The target was a transcriptional regulator from Alphaproteobacteria, possibly a single domain of it: MAAETNDLSDRALSIFSFAAYHHLISGQPISSVVRRDGSGHRADPEGAAEVESRGLATLSDDEITFTEPGVAFVEQVVAAIRQATGR

The starting nanobody, numbered sequentially along its chain, was: QVQLVESGGGLVQAGGSLRLSCAASGSISNSYLMGWYRQAPGKQRELVAAIYSTGYTAYADSVKGRFTISRDNAKNTVYLQMNSLKPGDTAVYYCNLKQNVNKDPERYWGQGTQVTVSS

The predicted pose of the binder on its target:
């Protein structure tokens, strides 16, 4: 399980960063994000494929749905961001 | 357990407008993502619009600029304002709610409301 998040690309990390943004602002954990928003934001296709291949999410046409390890990793990203500010 | 009830569908001429409502049986303030999906006969269900608890919205390319999603947490309701309707918008529209309860992800669907756009 720890090895599944090792050496994740920046493209994969962009997906977790978007989820972390919503967690930080709302205070609520999230378990999925929309892949495309029509306004220009789009989950990176290579990043999404990598995240799925690592068992961190499953993909549909419209959604990235995080697995239990994927949600745990979003929470680790949130924690790391806070830690950078001494929190 | 959350129940979702859609309303506001119907028959409308092309170029017209409809406003869909999705009333939840409980508070939607704990929902991280709500949205509208649609399914036409013989087609796969597709996302139309979504709204995060942060207020961030997402739209399918085919409806951008014509549809607006909004949520009213005090009324436990999400809305879809549909303007400039086209025959290709004809479908059953479903409301969806996603939340986490004690680290358990939950998804709820309404029963759907028919929208028919005539030429």
């Amino acid at each position: 399980m720890a090895a599944e998040t090792n050496d994740l690309s920046d493209r994969a990390l962009s997906i977790f960063s978007f989820a972390a943004y919503h967690h930080l602002i709302s205070g609520q954990p999230i378990s999925s994000v929309v892949r495309r928003d029509g306004s220009g934001h789009r989950a990176d296709p290579e990043g999404a494929a990598e995240v799925e291949s690592r068992g961190l999410a499953t993909l549909s046409d419209d959604e990235i749905t995080f697995t239990e390890p994927g949600v745990a990793f979003v929470e680790q990203v949130v924690a790391a961001i806070r830690q950078a500010t001494g929190r | 357990q959350v129940q979702l009830v859609e309303s506001g569908g119907g028959l409308v001429q092309a170029g017209g407008s409809l406003r869909l409502s999705c009333a939840a049986s409980g508070s939607i303030s704990n929902s991280y993502l709500m949205g509208w999906y649609r399914q036409a006969p013989g087609k796969q269900r597709e996302l139309v619009a979504a709204i995060y608890s942060t207020g961030y919205t997402a739209y399918a390319d085919s409806v951008k600029g014509r549809f607006t999603i909004s949520r009213d947490n005090a009324k436990n309701t999400v809305y879809l304002q549909m303007n400039s309707l086209k025959p290709g918008d004809t479908a059953v529209y479903y409301c969806n709610l996603k939340q986490n309860v004690n680290k358990d992800p939950e998804r709820y669907w309404g029963q759907g409301t028919q929208v028919t756009v005539s030429s």

All structures and effects described here came from structure prediction rather than measurement, and real binding may differ.

The first round made the replacements L33D/N100W, and the modelled interface deteriorated sharply. In CDR1, L33 had only grazed target S32 and V34, while N100 in CDR3 had hydrogen-bonded to target S31 and the backbone of P29. The variant could not be placed reliably, so either the new charge or the bulky indole could have been responsible.

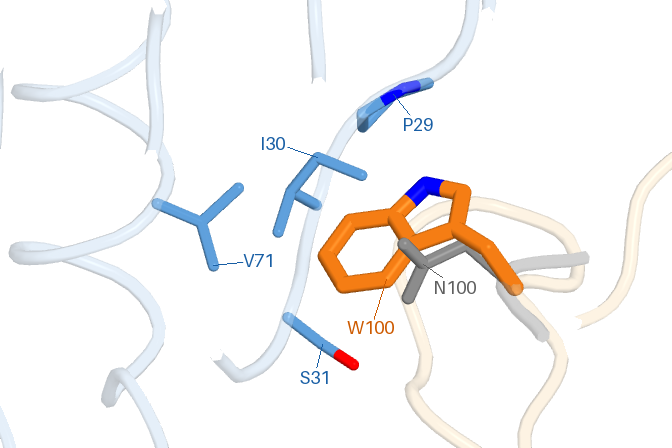
N100W is shown with target P29, I30, S31 and V71, with the old side chain gray, the new one orange and the target's residues blue. Each close-up shows one of several predicted models, with close polar atoms joined by dashes; only those that persist from model to model count as bonds in the text.

Y52S/Y56S, both in CDR2, also had a strongly negative predicted effect. Both tyrosines had packed against target helix residues F18 and H22, with Y52 hydrogen-bonding to the target's V34 backbone and Y56 to its D37. No dependable complex emerged, probably because serine keeps the hydroxyl but has neither the ring nor the reach.

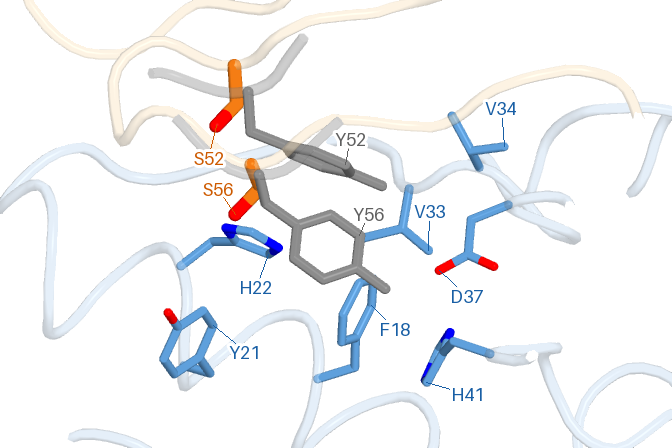
Y52S/Y56S is laid onto the earlier design's pose, near target F18, H22, V34 and D37.

Round three, Y52F/T54Q, was predicted to weaken binding. F52 still met target H22, but lost F18 and, lacking a hydroxyl, the bond to the V34 backbone. Q54 kept threonine's hydrogen bond to target H22 and its contact with I25, but no longer packed on H22. The missing hydroxyl was a plausible cause, though it was not tested alone.

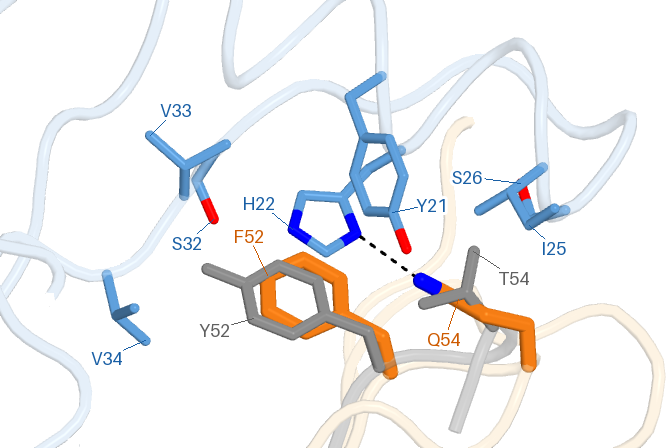
Y52F/T54Q is shown with target H22, I25, S26 and V34.

With Y32D in CDR1, the modelled interface deteriorated. The tyrosine had lain against target I30 and S31 and hydrogen-bonded to S31 and S32, where a loop runs into a strand. The shorter aspartate found no lasting partner here, and the bond from binder N100 to target S31 disappeared too.

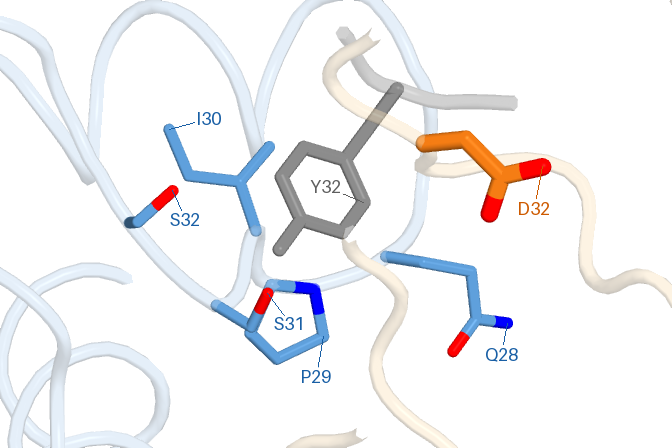
Y32D is shown beside the target stretch from Q28 to S32.

A58L in CDR2 was predicted to weaken binding greatly. The alanine had sat against target V34 and D37, and with leucine the binding mode became uncertain. Most likely there was room for a methyl group and little more.

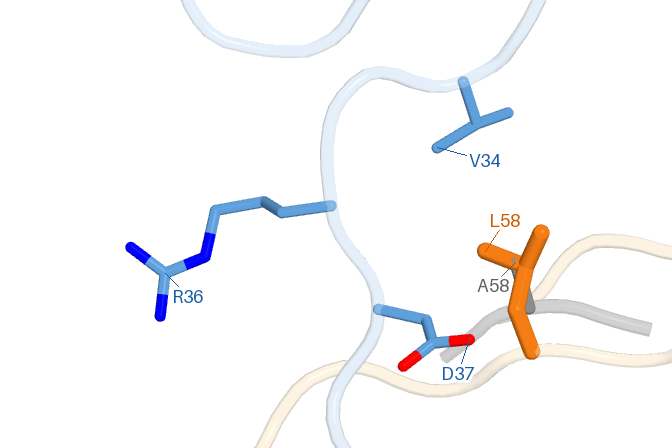
A58L is shown with target V34, R36 and D37.

For Y32L/P105Q, the predicted effect was strongly negative. Leucine could not supply the tyrosine's side-chain hydrogen bonds around target S31 and S32. P105 had hardly reached target S31, but its ring may have shaped CDR3. Without a credible complex, the two could not be separated, and the starting design remained the running best.

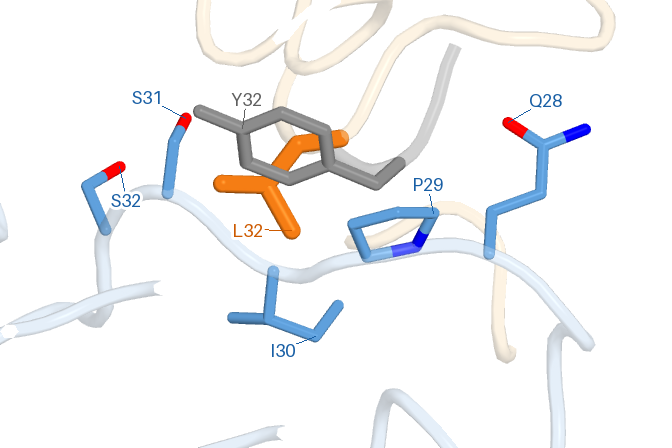
Y32L is shown with target I30, S31 and S32.

Round seven introduced N100V/D104R in CDR3, and the modelled interface improved. V100 gave up asparagine's hydrogen bonds to target P29 and S31 and instead packed against P29 and I30, nonpolar side chains that should suit a small branched residue. Position 104 had no persistent contact before or after, though reversing its charge may have helped against an acidic target. The pair became the running best.

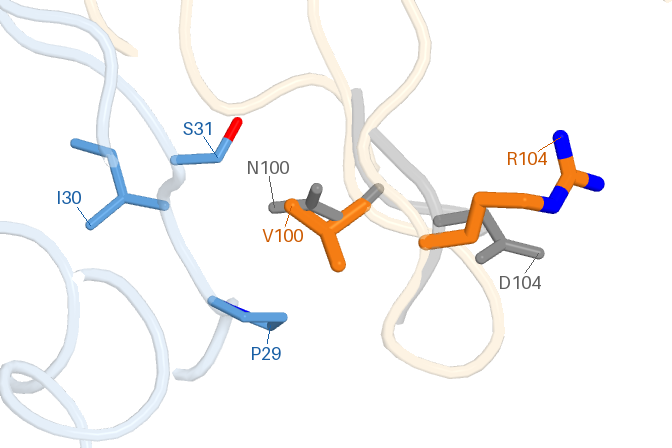
N100V/D104R is shown with target P29, I30 and S31.

Y52L on that background was predicted to weaken binding markedly. Leucine retained only target H22, losing F18, I30 and the bond to the V34 backbone, and nearby binder T54 lost its hold on H22. This single replacement suggested that hydrophobicity alone could not substitute for the tyrosine.

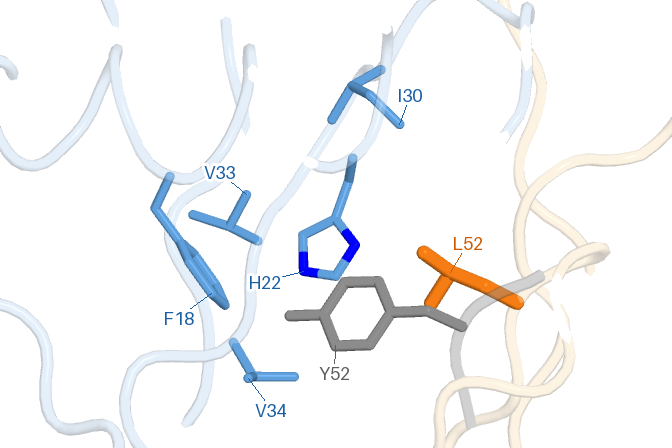
Y52L is shown with target F18, H22, I30 and V34.

Under Y52P, the modelled interface deteriorated severely, and no reliable placement was found. Proline could not span the gap from the target helix to the V34 strand as tyrosine had, and it may also have distorted CDR2.

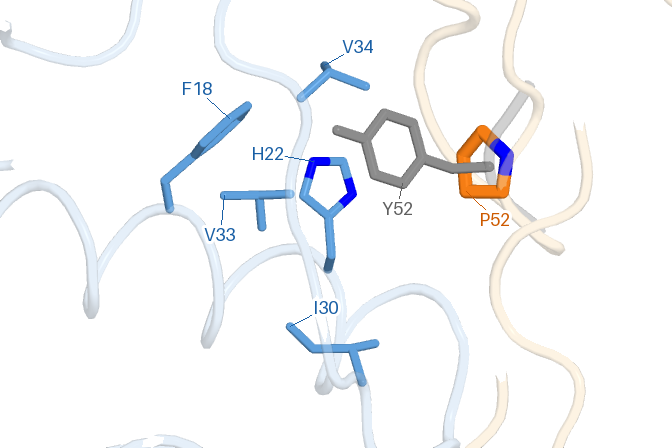
Y52P is shown with target F18, H22, V33 and V34.

Round ten tried Y32N, and the predicted effect was neutral. Asparagine merely brushed target I30, giving up the tyrosine's hydrogen bonds, while the binder's own S31 picked up target Q28 and its L33 met target S32. Those gains may have offset the loss, but the replacement was not kept.

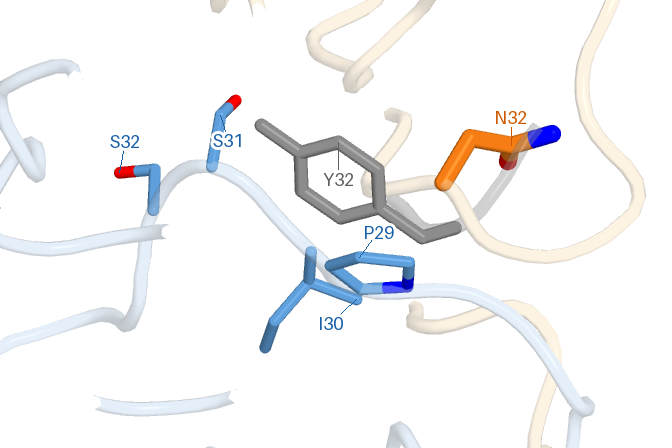
Y32N is shown with target P29, I30, S31 and S32.

Y32D was then tried again, now alongside V100 and R104, and was predicted to strengthen binding. This time the aspartate packed against target I30 and S31 and hydrogen-bonded to both the side chain and backbone of S31, a good arrangement for a carboxylate. Binder Y52 gained target V33 and V34 while losing packing on F18 and I30. Since the same replacement had been unfavorable in round four, its value evidently depended on CDR3, perhaps because N100 no longer competed for target S31. D32 joined the running best.

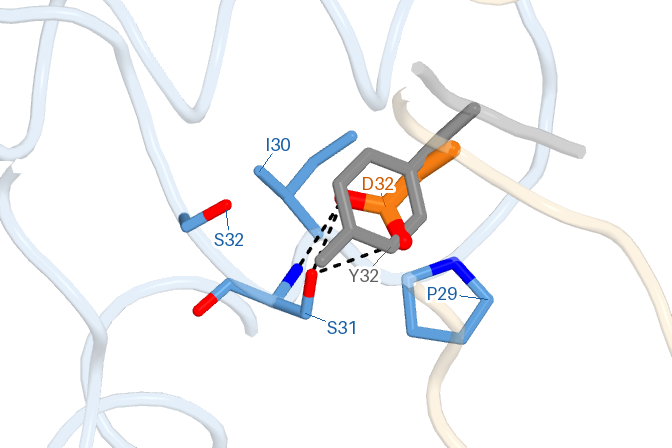
Y32D is shown with target P29, I30, S31 and S32.

T54S in CDR2 left the modelled interface about as good as before. Serine preserved the hydrogen bond to target H22 and the packing on H22 and I25, losing only the contact with S26, to which binder S53 now bonded. The methyl group seemed dispensable, but T54 stayed.

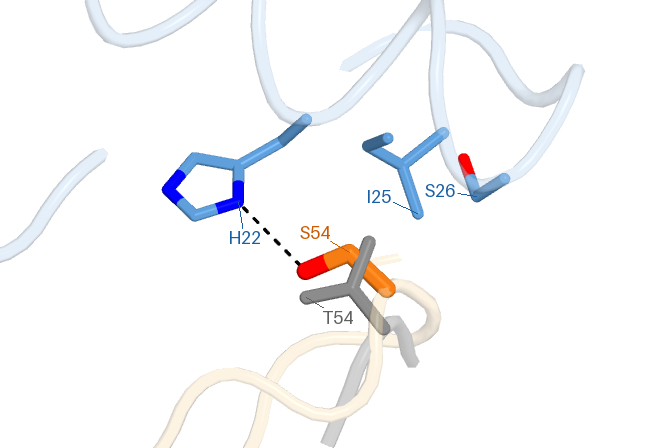
T54S is shown with target H22, I25 and S26.

In round thirteen, N30G/S53A had a positive predicted effect. Both positions lay at the rim: residue 30 in CDR1 skimmed target Q28 before and after, and residue 53 in CDR2 went from skimming target S26 to skimming Q28 as well. Elsewhere, binder L33 gained target V34 and Y56 lost F18. These small shifts did not explain the gain. Both replacements were carried forward.

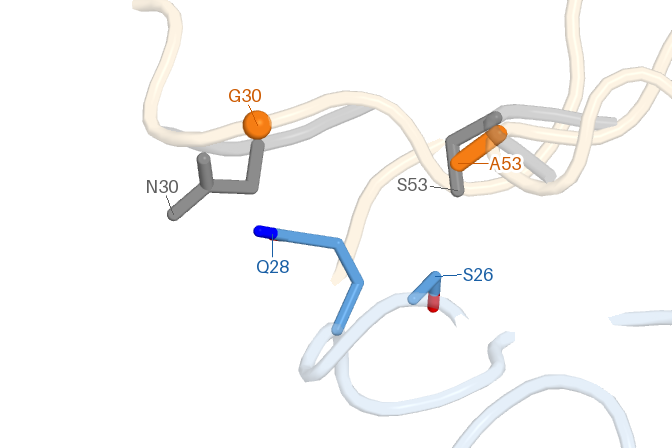
N30G/S53A is shown with target S26 and Q28.

S29K/V100L was predicted to weaken binding. K29 in CDR1 lost serine's faint contact with target Q28. V100 had by now nestled among target P29, I30, S31 and V71, and leucine kept all but I30. Binder P105 also came away from target T67, E68 and V71, as though the longer side chain had displaced CDR3.

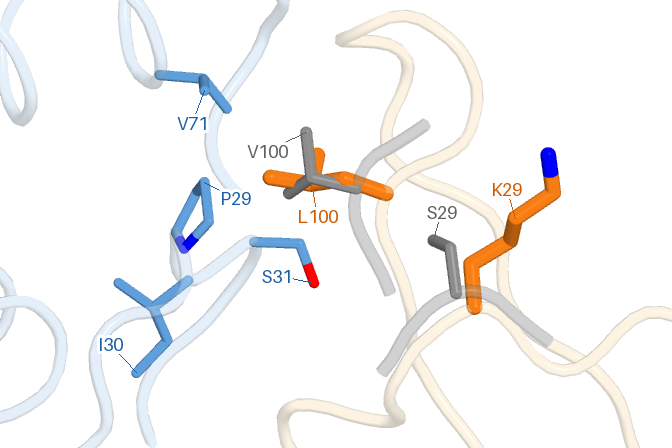
S29K/V100L is shown with target P29, I30, S31 and V71.

After R104L/P105D, the modelled interface deteriorated badly. In the running best, R104 had come to form a salt bridge with target helix residue E68, which leucine could only pack against. D105 hydrogen-bonded to target S31 and touched T65, but abandoned proline's contacts with T67, E68 and V71. Removing a positive charge while adding a negative one near E68 was probably costly, though neither change was isolated.

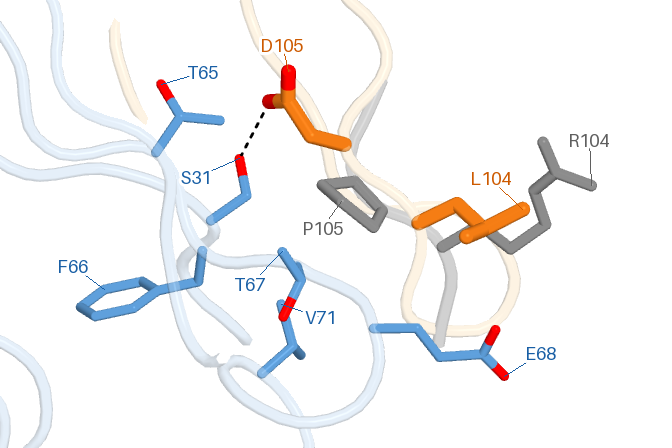
R104L/P105D is shown with target S31, T65, T67, E68 and V71.

The predicted effect of Y56R/V100M was negative. R56 turned the tyrosine's hydrogen bond with target D37 into a salt bridge and packed on target Y21 and H22. M100, like leucine, lost target I30, and binder P105 again left target T67, E68 and V71. The recurrence pointed to excess length at position 100, although both longer residues had been tested with a second replacement.

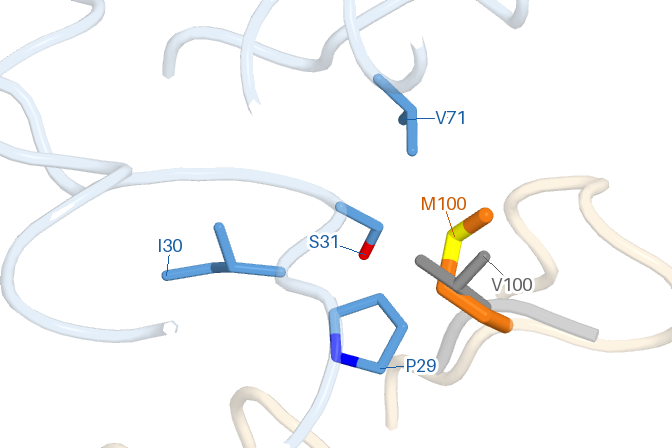
V100M is shown with target P29, I30, S31 and V71.

Round seventeen, K103R in CDR3, made no appreciable difference to predicted binding. The lysine had lightly touched target E68 and V71, whereas arginine formed a salt bridge with target E75. Such a peripheral ion pair may gain little in water, and K103 was retained.

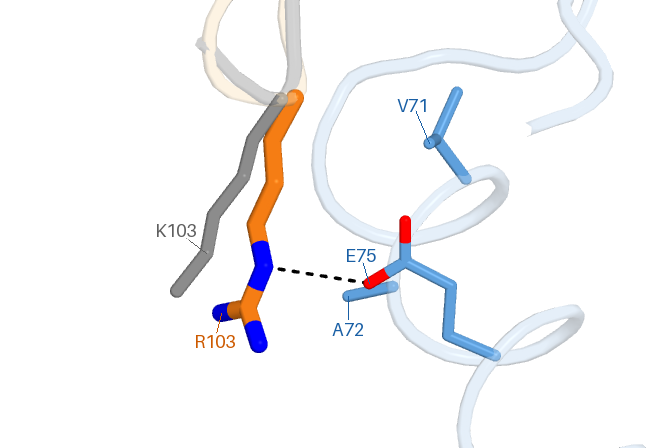
K103R is shown with target V71, A72 and E75.

With P105S/R107H, also in CDR3, the predicted effect was again neutral. S105 traded proline's packing on target T67, E68 and V71 for hydrogen bonds to the target backbone at S31 and F66. H107 packed on target T65, which arginine had scarcely reached, and bonded to target S32. The new contacts apparently balanced the old, and the pair was not adopted.

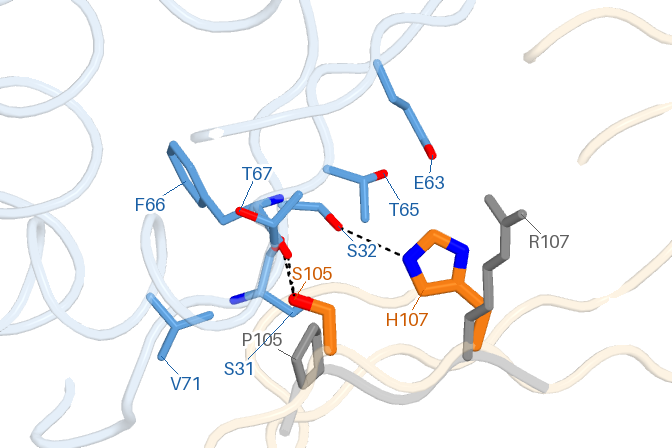
P105S/R107H is shown with target S31, S32, T65, F66, T67 and V71.

D32N/Y52V was predicted to weaken binding drastically, and left no trustworthy complex. Asparagine removed the charge facing target S31, while valine removed the ring and hydroxyl that had linked target F18 and H22 to V33 and V34. Given the earlier results at position 52, valine was the likelier cause.

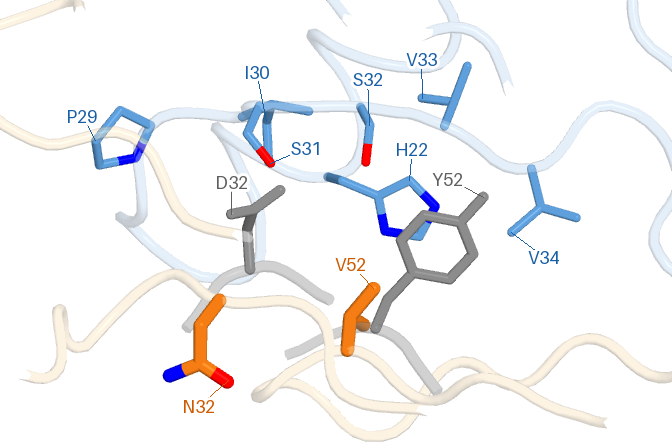
D32N/Y52V is laid onto the earlier design's pose, near target H22, I30, S31, V33 and V34.

The best design overall was therefore the one from round thirteen, carrying N30G/Y32D/S53A/N100V/D104R. Its modelled interface was confident and far better than the starting one, and its sequence was: QVQLVESGGGLVQAGGSLRLSCAASGSISGSDLMGWYRQAPGKQRELVAAIYATGYTAYADSVKGRFTISRDNAKNTVYLQMNSLKPGDTAVYYCNLKQVVNKRPERYWGQGTQVTVSS

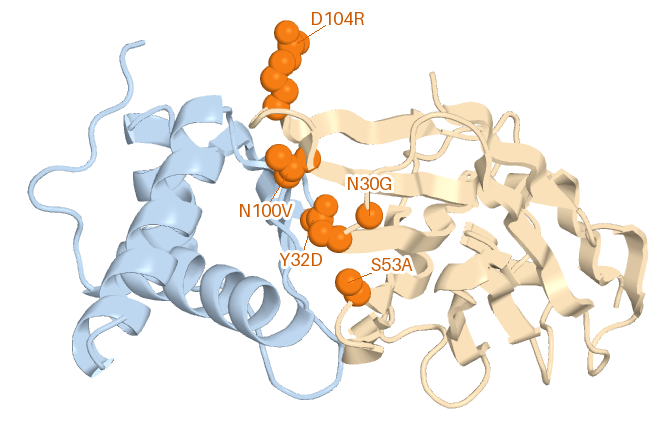
The whole final complex is shown with the target pale blue, the binder pale orange and the side chains that differ from the start as orange spheres.

Taken together, the predictions favored a tyrosine at binder position 52, with its ring against target F18 and H22 and its hydroxyl reaching the V34 backbone; every variant without it fared worse. Around it they favored a small hydroxyl-bearing residue at 54 for target H22, alanine at 58 against target V34 and D37, and tyrosine at 56, though that position was never varied alone. Untested framework contacts completed this face, with binder Y37 bonding to target E63 and L47 packing on target V34 and D62.

On the CDR3 side, the preferred combination was a compact valine at 100 for target P29, I30 and V71, an arginine at 104 near target E68, and the unchanged K98 paired with target E63. Aspartate at binder position 32 suited target S31 only once V100 and R104 were present. Small residues at 30 and 53 were favored as a pair, and there was some freedom at 103, 105 and 107. The predictions argued against more bulk at 58 and, less directly, against longer side chains at 100 or a more acidic CDR3 beside target E68.